# Side-chain changes in a minibinder against a DUF1311 domain-containing protein

The binder covered a mostly helical surface of a DUF1311 domain-containing protein from a Betaproteobacteria bacterium, where aromatic and aliphatic side chains lay among charged and polar ones. All complexes described here were modelled, and the binding outcomes are predictions drawn from them rather than measurements.

Target sequence: MITTRCWTARLMRALWPLALLGSTAVSANPPRPFIAQTVEQRERFCIEEQRFSEPWIHWASANRALCASQSQSAAEITACLQTVRQQLDALHLEHRAIYLSQMRSLQPDHPVMQGILNRLHGHKQVASLALEADLKPAELAALSRENCLRQR

Starting binder sequence: MDEDRELLQQIDFARDALQFFKIDGGDFSDEEREQARDALREKIESYRKQATSPKAKEMLAEVEELFEEVFD

The predicted pose of the binder on its target:
């Protein structure tokens, strides 16, 4: 199971009314450098995105393997993974605090802050899947990159 | 000791925030964008004052270049 679409899906499903076909119907000017305009720019961005998620995937996969190697029963594996889950949650809170500190002048409910925190949550959700799913890190990374490339 | 590691982590997270703007920033108003720009600029200036190691300076230069690409 891969949850790969929630961070940017709302931004990507803007089906403008066909009435926007007038040359001036799209005169609203959202900021432009925020959206990659070429396949090459998107590819560079998705490589950078993967840079942040891959260490989490590998960390989670390594701990899952360690739990399996150290445990004698399914119950022991479950207890081991619960401890690793607590460590993942603690890291998530620590990283969340870093972003909040970086833009302290923004309230936590500011749309920009929420967007960044939602993206962080998505990276940690992939790590959570790696703890619980029988998927190899390379499979998770490939699906994450494919989803990123689709989000034009 | 841990101070340098924390600084490198903070610079890396600033780069991540800028990448978010580069891809997903089109849905924000001009005011929201300006507020985020000013907040990030303030933190990047703070990191510049703290950066003493070659790695920190290198990462910060990359972040500053990305900042100008995204906002300027």

The 72-residue binder lay against this surface mainly through helix 1, with further contacts from the following loop and helix 2. Each candidate was made from, and compared with, the best design so far, called the baseline. All changes were to the binder.

## E32Q

Binder Glu32, in helix 2, packed against target His110 and Pro111. E32Q counted as a loss for predicted binding, and the starting design remained the baseline. No reliable pose emerged. The amide kept the side chain's size but removed its charge, which may have mattered near the histidine.

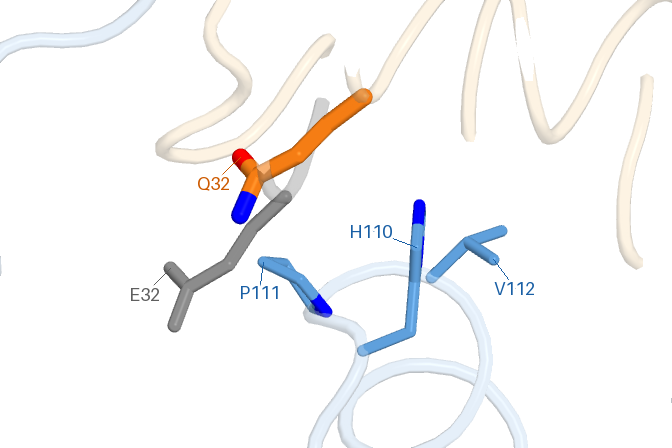
E32Q near target His110, Pro111 and Val112, with the old side chain gray, the new one orange and target residues blue. Each close-up shows one of several predicted models, with close polar atoms joined by dashes; the text follows the consensus of the predictions, so the two can differ.

## Q9V/Q10R

In helix 1, binder Gln9 rested on target Ile98, and Gln10 formed a backbone hydrogen bond with target Gln102. The predicted verdict on Q9V/Q10R was favorable, and this candidate became the baseline.

In a shifted pose, Val9 packed against target His95, Ile98 and Tyr99, while Arg10 lay against Gln102. Binder Phe13 moved from His95 and Ile98 toward Gln102 and Met103. Valine plausibly suited this largely nonpolar patch better than an amide, although neither change was tested alone.

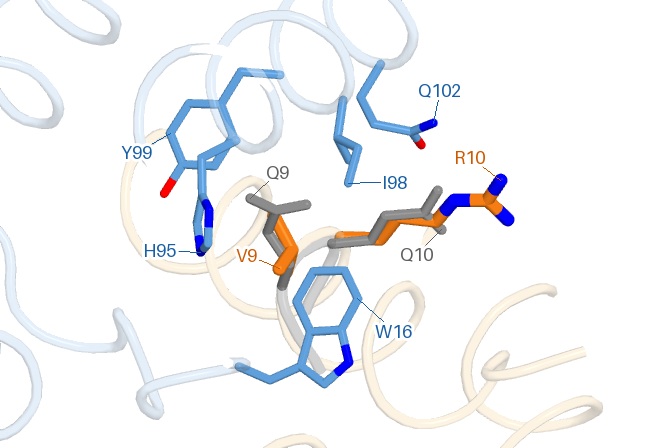
Q9V/Q10R near target His95, Ile98, Tyr99 and Gln102, with the old binder laid onto the new pose.

## E6D

Binder Glu6, early in helix 1, packed against target Ile98. E6D appeared to hurt predicted binding severely and was discarded. No pose could be assigned with confidence. Aspartate may have brought its charge too near the isoleucine while offering less aliphatic surface, and it also favors helices less than glutamate.

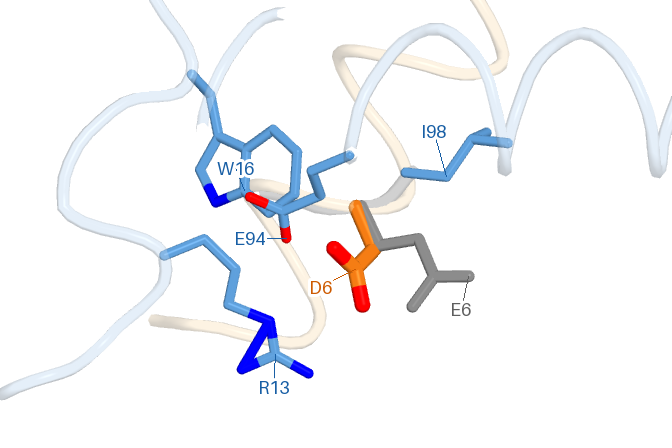
E6D near target Glu94 and Ile98, with the candidate laid onto the baseline pose.

## D2Y/F20Y

Binder Asp2, in the N-terminal loop, had no persistent partner, whereas Phe20 in helix 1 packed against target Val112, Gly115 and Ile116. The expected effect of D2Y/F20Y on affinity was strongly detrimental, and the baseline stood. The complex could not be modelled reliably. An added hydroxyl may have fitted poorly against that nonpolar surface, but D2Y could also have contributed.

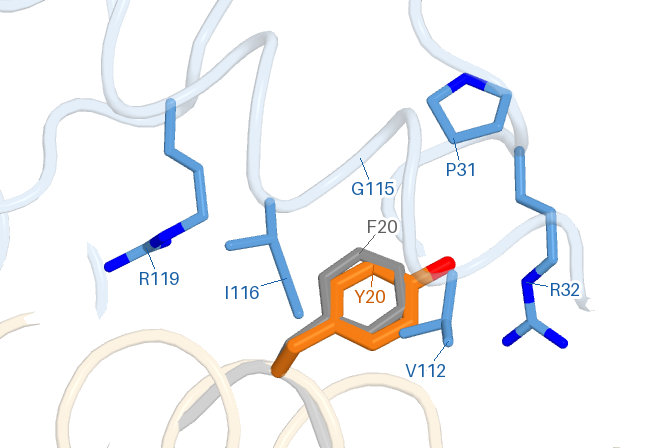
F20Y near target Val112, Gly115, Ile116 and Arg119, with the candidate laid onto the baseline pose.

## R5I/F13A

In helix 1, binder Arg5 made no lasting contact, while Phe13 lay against target Tyr99, Gln102, Met103, Leu106 and Ile116. R5I/F13A was judged a major loss for predicted binding and was dropped. Its placement was uncertain. Removing the ring probably left a hydrophobic hollow unfilled, though the two changes were not separated.

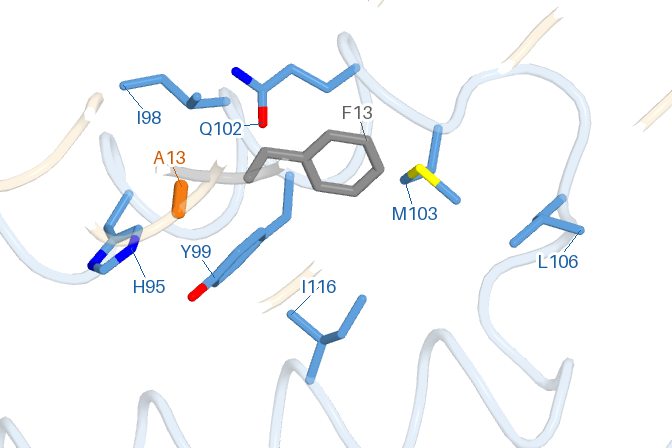
F13A near target Tyr99, Gln102, Met103, Leu106 and Ile116.

## F20V

Binder Phe20 still lay on target Val112, Gly115 and Ile116. For F20V, the computed verdict was favorable, and the change entered the baseline.

The pose shifted, with Val20 packing against target Gly115, Ile116 and Arg119. Binder Asp16 gained packing with target Arg119, and binder Phe28 with target Pro111, while binder Asp24 and Asp27 lost their contacts with target Arg32. A compact nonpolar side chain probably let the helices settle together more comfortably than an aromatic ring did.

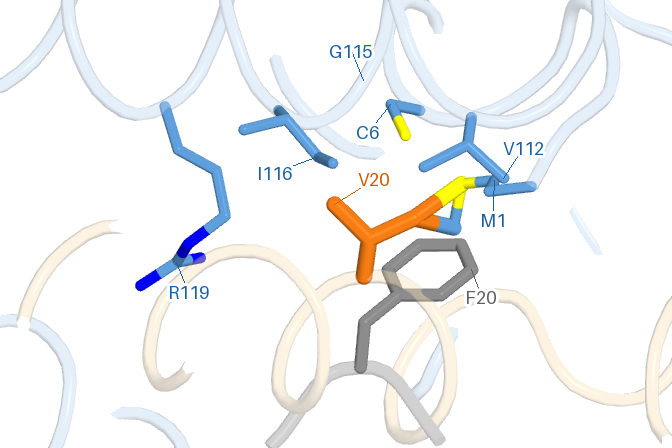
F20V near target Val112, Gly115, Ile116 and Arg119.

## R10Q/F13D

Binder Arg10 touched target Gln102, and Phe13 packed against target Tyr99, Gln102, Met103 and Ile116. R10Q/F13D seemed to weaken modelled binding greatly and was not kept. No dependable pose was found. Because Gln10 had been tolerated in the starting design, the likelier cause was a carboxylate in the hydrophobic site at position 13.

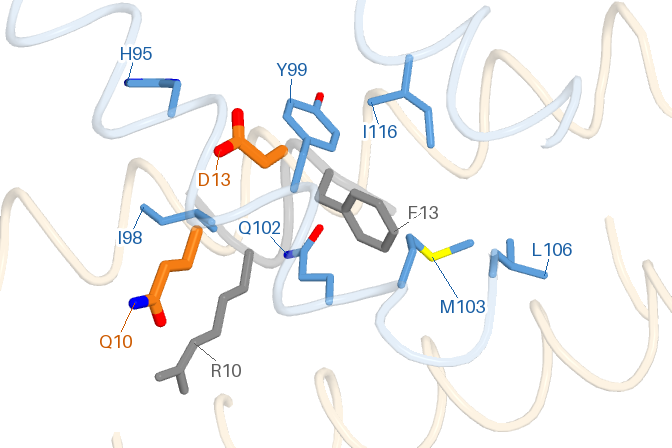
R10Q/F13D near target Tyr99, Gln102, Met103 and Ile116.

## A17G/D27E

In helix 1, binder Ala17 packed against target Ile116, and Asp27 only grazed target Arg5. The predicted effect of A17G/D27E on affinity was highly detrimental, leaving the baseline unchanged. The pose was unresolved. Glycine would remove the contacting methyl group and could loosen the helix, although a role for D27E was not excluded.

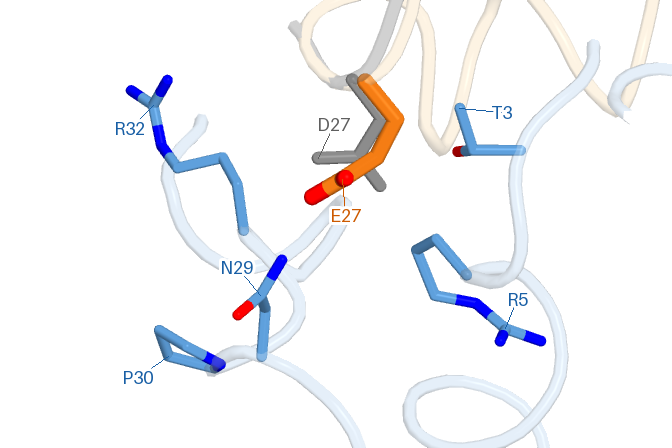
D27E near target Arg5 and Arg32, with the candidate laid onto the baseline pose.

## K22R/E32D

Binder Lys22, in helix 1, formed a salt bridge with target Glu48, and Glu32 brushed target Pro111. K22R/E32D counted as a gain for predicted binding and became the baseline.

In a shifted pose, Arg22 kept the salt bridge and added packing against target Phe45, despite the nearby like charge of target Arg44. Asp32 packed against Pro111, and binder Gln19 gained a hydrogen bond to target Glu49. Arginine's flat guanidinium group may have suited the adjacent ring and carboxylate, while aspartate preserved the charge that E32Q had removed. The gain could not be assigned to either change.

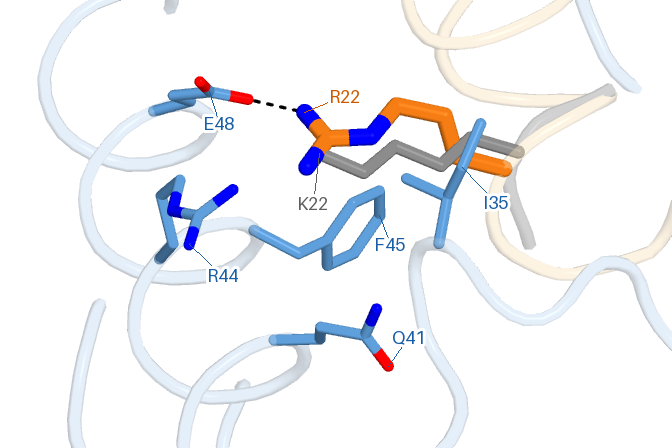
K22R near target Arg44, Phe45 and Glu48, with the old binder laid onto the new pose.

## F13H/R15A

Binder Phe13 occupied its site by target Tyr99, Gln102, Met103 and Ile116, and Arg15 in helix 1 lay on target Phe52. The modelled verdict on F13H/R15A was strongly unfavorable, and it was set aside. No credible pose resulted. Histidine may have been too polar for the site, and alanine too short to reach Phe52.

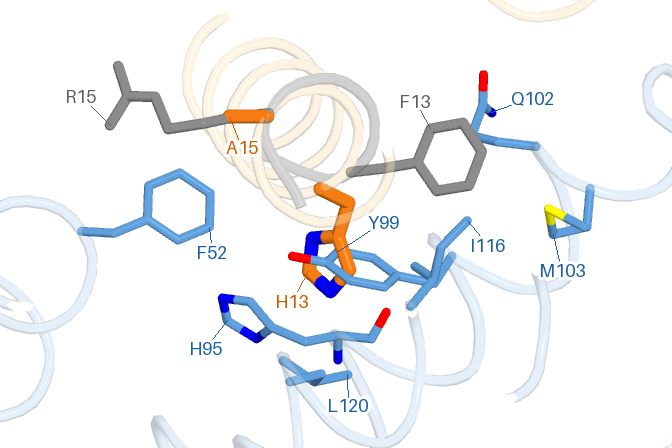
F13H/R15A near target Phe52, Tyr99, Met103 and Ile116, with the candidate laid onto the baseline pose.

## D24K/D27G

Neither binder Asp24 nor Asp27, late in helix 1, had a consistent target partner. D24K/D27G appeared to hurt predicted binding and was not adopted.

Lys24 packed against target Arg152, and binder Asp32 gained a hydrogen bond to target His110, but binder Met1 left target Glu94 and Ile98. Trading away acidic residues beside a target arginine may have been electrostatically costly; the contacts alone did not settle the cause.

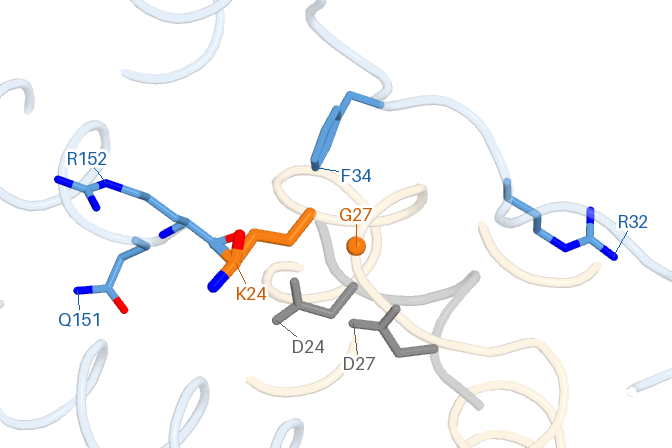
D24K/D27G near target Arg32, Phe34 and Arg152.

## R15P/Q35H

Binder Arg15 packed against target Phe52, while Gln35 in helix 2 lightly touched target Leu106 and His110. R15P/Q35H was expected to be detrimental to affinity, so the baseline held.

Pro15 still met Phe52, and His35 packed against Leu106 and hydrogen-bonded to His110. However, the pose shifted and the binder's N-terminal contacts loosened: Met1 left target Glu94 and Ile98, and Arg5 lost its salt bridge to Glu94. Proline, which cannot donate a backbone hydrogen bond, may have distorted helix 1.

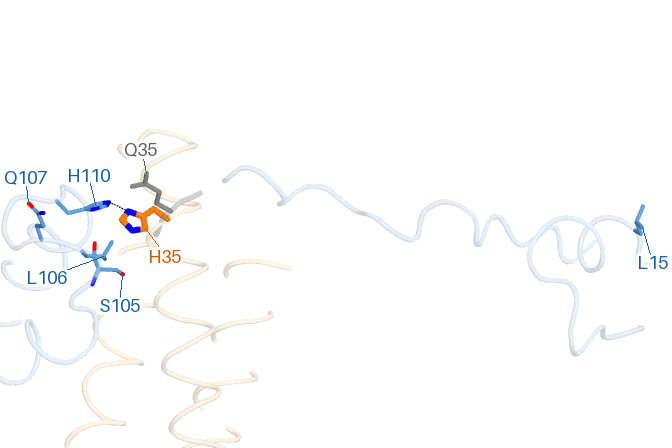
Q35H near target Leu106 and His110.

## F13Y

Binder Phe13, packed against target Tyr99, Gln102, Met103 and Ile116, was here changed alone. F13Y amounted to a major loss for predicted binding and was rejected. The model gave no trustworthy pose. Since only a hydroxyl had been added, the site seemed to lack either room or a polar partner for it.

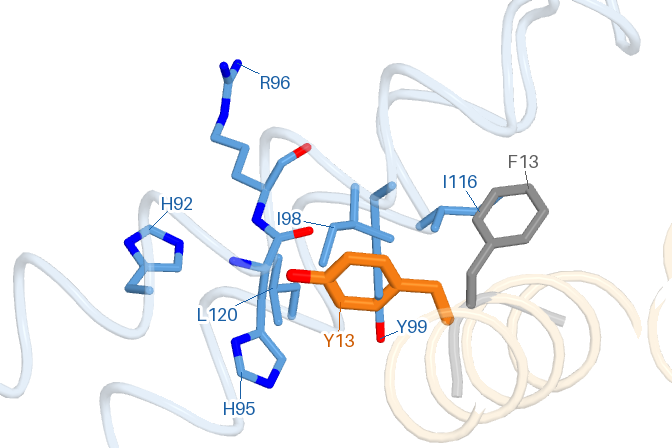
F13Y near target His95, Tyr99 and Ile116, with the candidate laid onto the baseline pose.

## F13M/K43Y

Binder Phe13 held the same contacts, and Lys43 in helix 2 rested on target Gln102. The predicted verdict on F13M/K43Y was roughly neutral, and the baseline was retained.

In a shifted pose, Met13 packed against target His95, Ile98 and Tyr99, with a backbone hydrogen bond to Tyr99. Tyr43 covered target Gln102 and Met103, while binder Met1 and Arg5 lost their target contacts. Flexible, nonpolar methionine may have been an adequate substitute, or Tyr43 may have offset a loss.

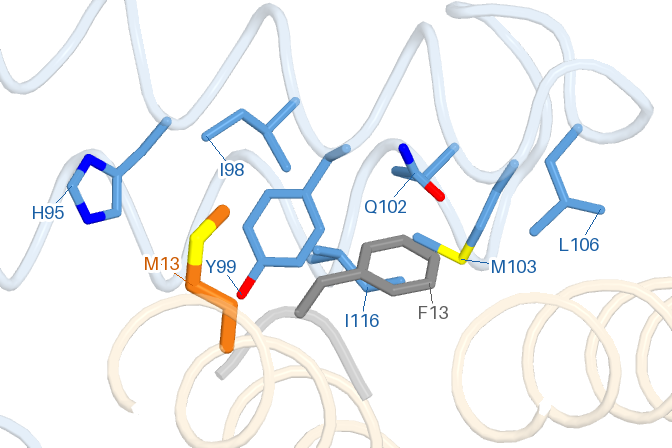
F13M near target His95, Ile98, Tyr99 and Met103.

## F13Y/Q19M

Binder Phe13 again started from its site by target Tyr99 and Met103. Gln19, in helix 1, hydrogen-bonded to target Glu49 and packed against target Arg119. F13Y/Q19M seemed to impair computed binding severely and was not carried forward.

The pose shifted, and Tyr13 lay against target His95, Ile98 and Tyr99, hydrogen-bonding to His95. Met19 only skimmed target Phe45, and binder Met1 and Arg5 lost their contacts. Tyrosine had apparently found a polar partner only outside the baseline site, and methionine could not replace glutamine's hydrogen bond.

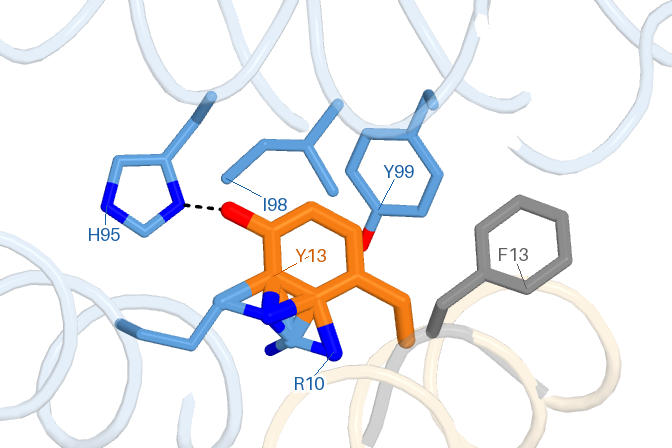
F13Y near target His95, Ile98 and Tyr99, with the old binder laid onto the new pose.

## V9F/D16S

Binder Val9 packed against target His95, Ile98 and Tyr99. Asp16, midway along helix 1 and near the like charge of target Glu49, packed against target Phe52, Tyr99 and Arg119 and hydrogen-bonded to Tyr99 and His123. The expected effect of V9F/D16S on affinity was strongly detrimental, and the baseline was kept.

The pose shifted, with Phe9 retaining His95 and Ile98 but Ser16 scarcely reaching Tyr99 and Arg119. Binder Met1 and Glu6 also left target Ile98. Lost hydrogen bonds, a bulky ring displacing the helix, or both could have been responsible.

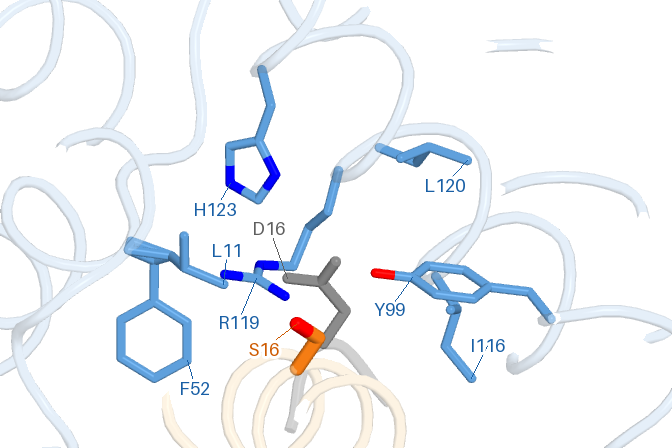
D16S near target Phe52, Tyr99, Arg119 and His123.

## What the target favored

The best design carried Q9V/Q10R/F20V/K22R/E32D. Its interface was modelled with confidence, and its predicted binding was far better than that of the starting binder.

Final binder sequence: MDEDRELLVRIDFARDALQVFRIDGGDFSDEDREQARDALREKIESYRKQATSPKAKEMLAEVEELFEEVFD

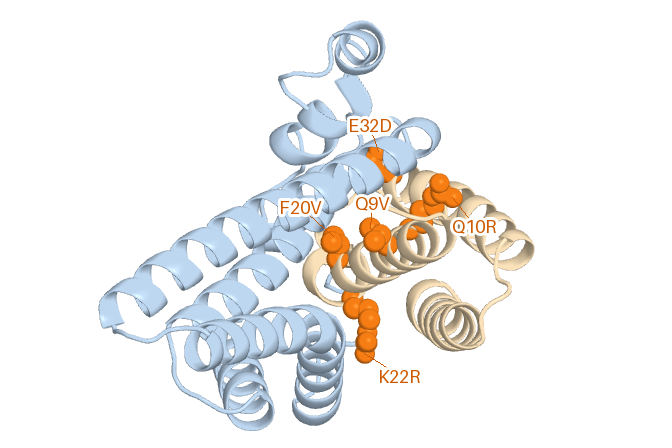
The final complex, with the target pale blue, the binder pale orange and side chains differing from the start shown as orange spheres.

The predictions favored a nonpolar stripe along binder helix 1: valine at position 9 against target Ile98 and Tyr99, phenylalanine at 13 against target Tyr99, Met103 and Ile116, alanine at 17 against Ile116, and compact valine at 20 over target Gly115. Around it they favored binder Glu6 on target Ile98, Asp16 bonded to target Tyr99 and His123, Gln19 bonded to target Glu49, Arg22 by target Phe45 and Glu48, and an acidic residue at binder position 32.

They disfavored small, charged or polar replacements for binder Phe13, aromatic bulk at 20, shortening of Glu6 or Asp16, and glycine or proline within helix 1. The evidence was firmest for E6D, F13Y, F20V and E32Q, each made alone; the other preferences were inferred from paired changes.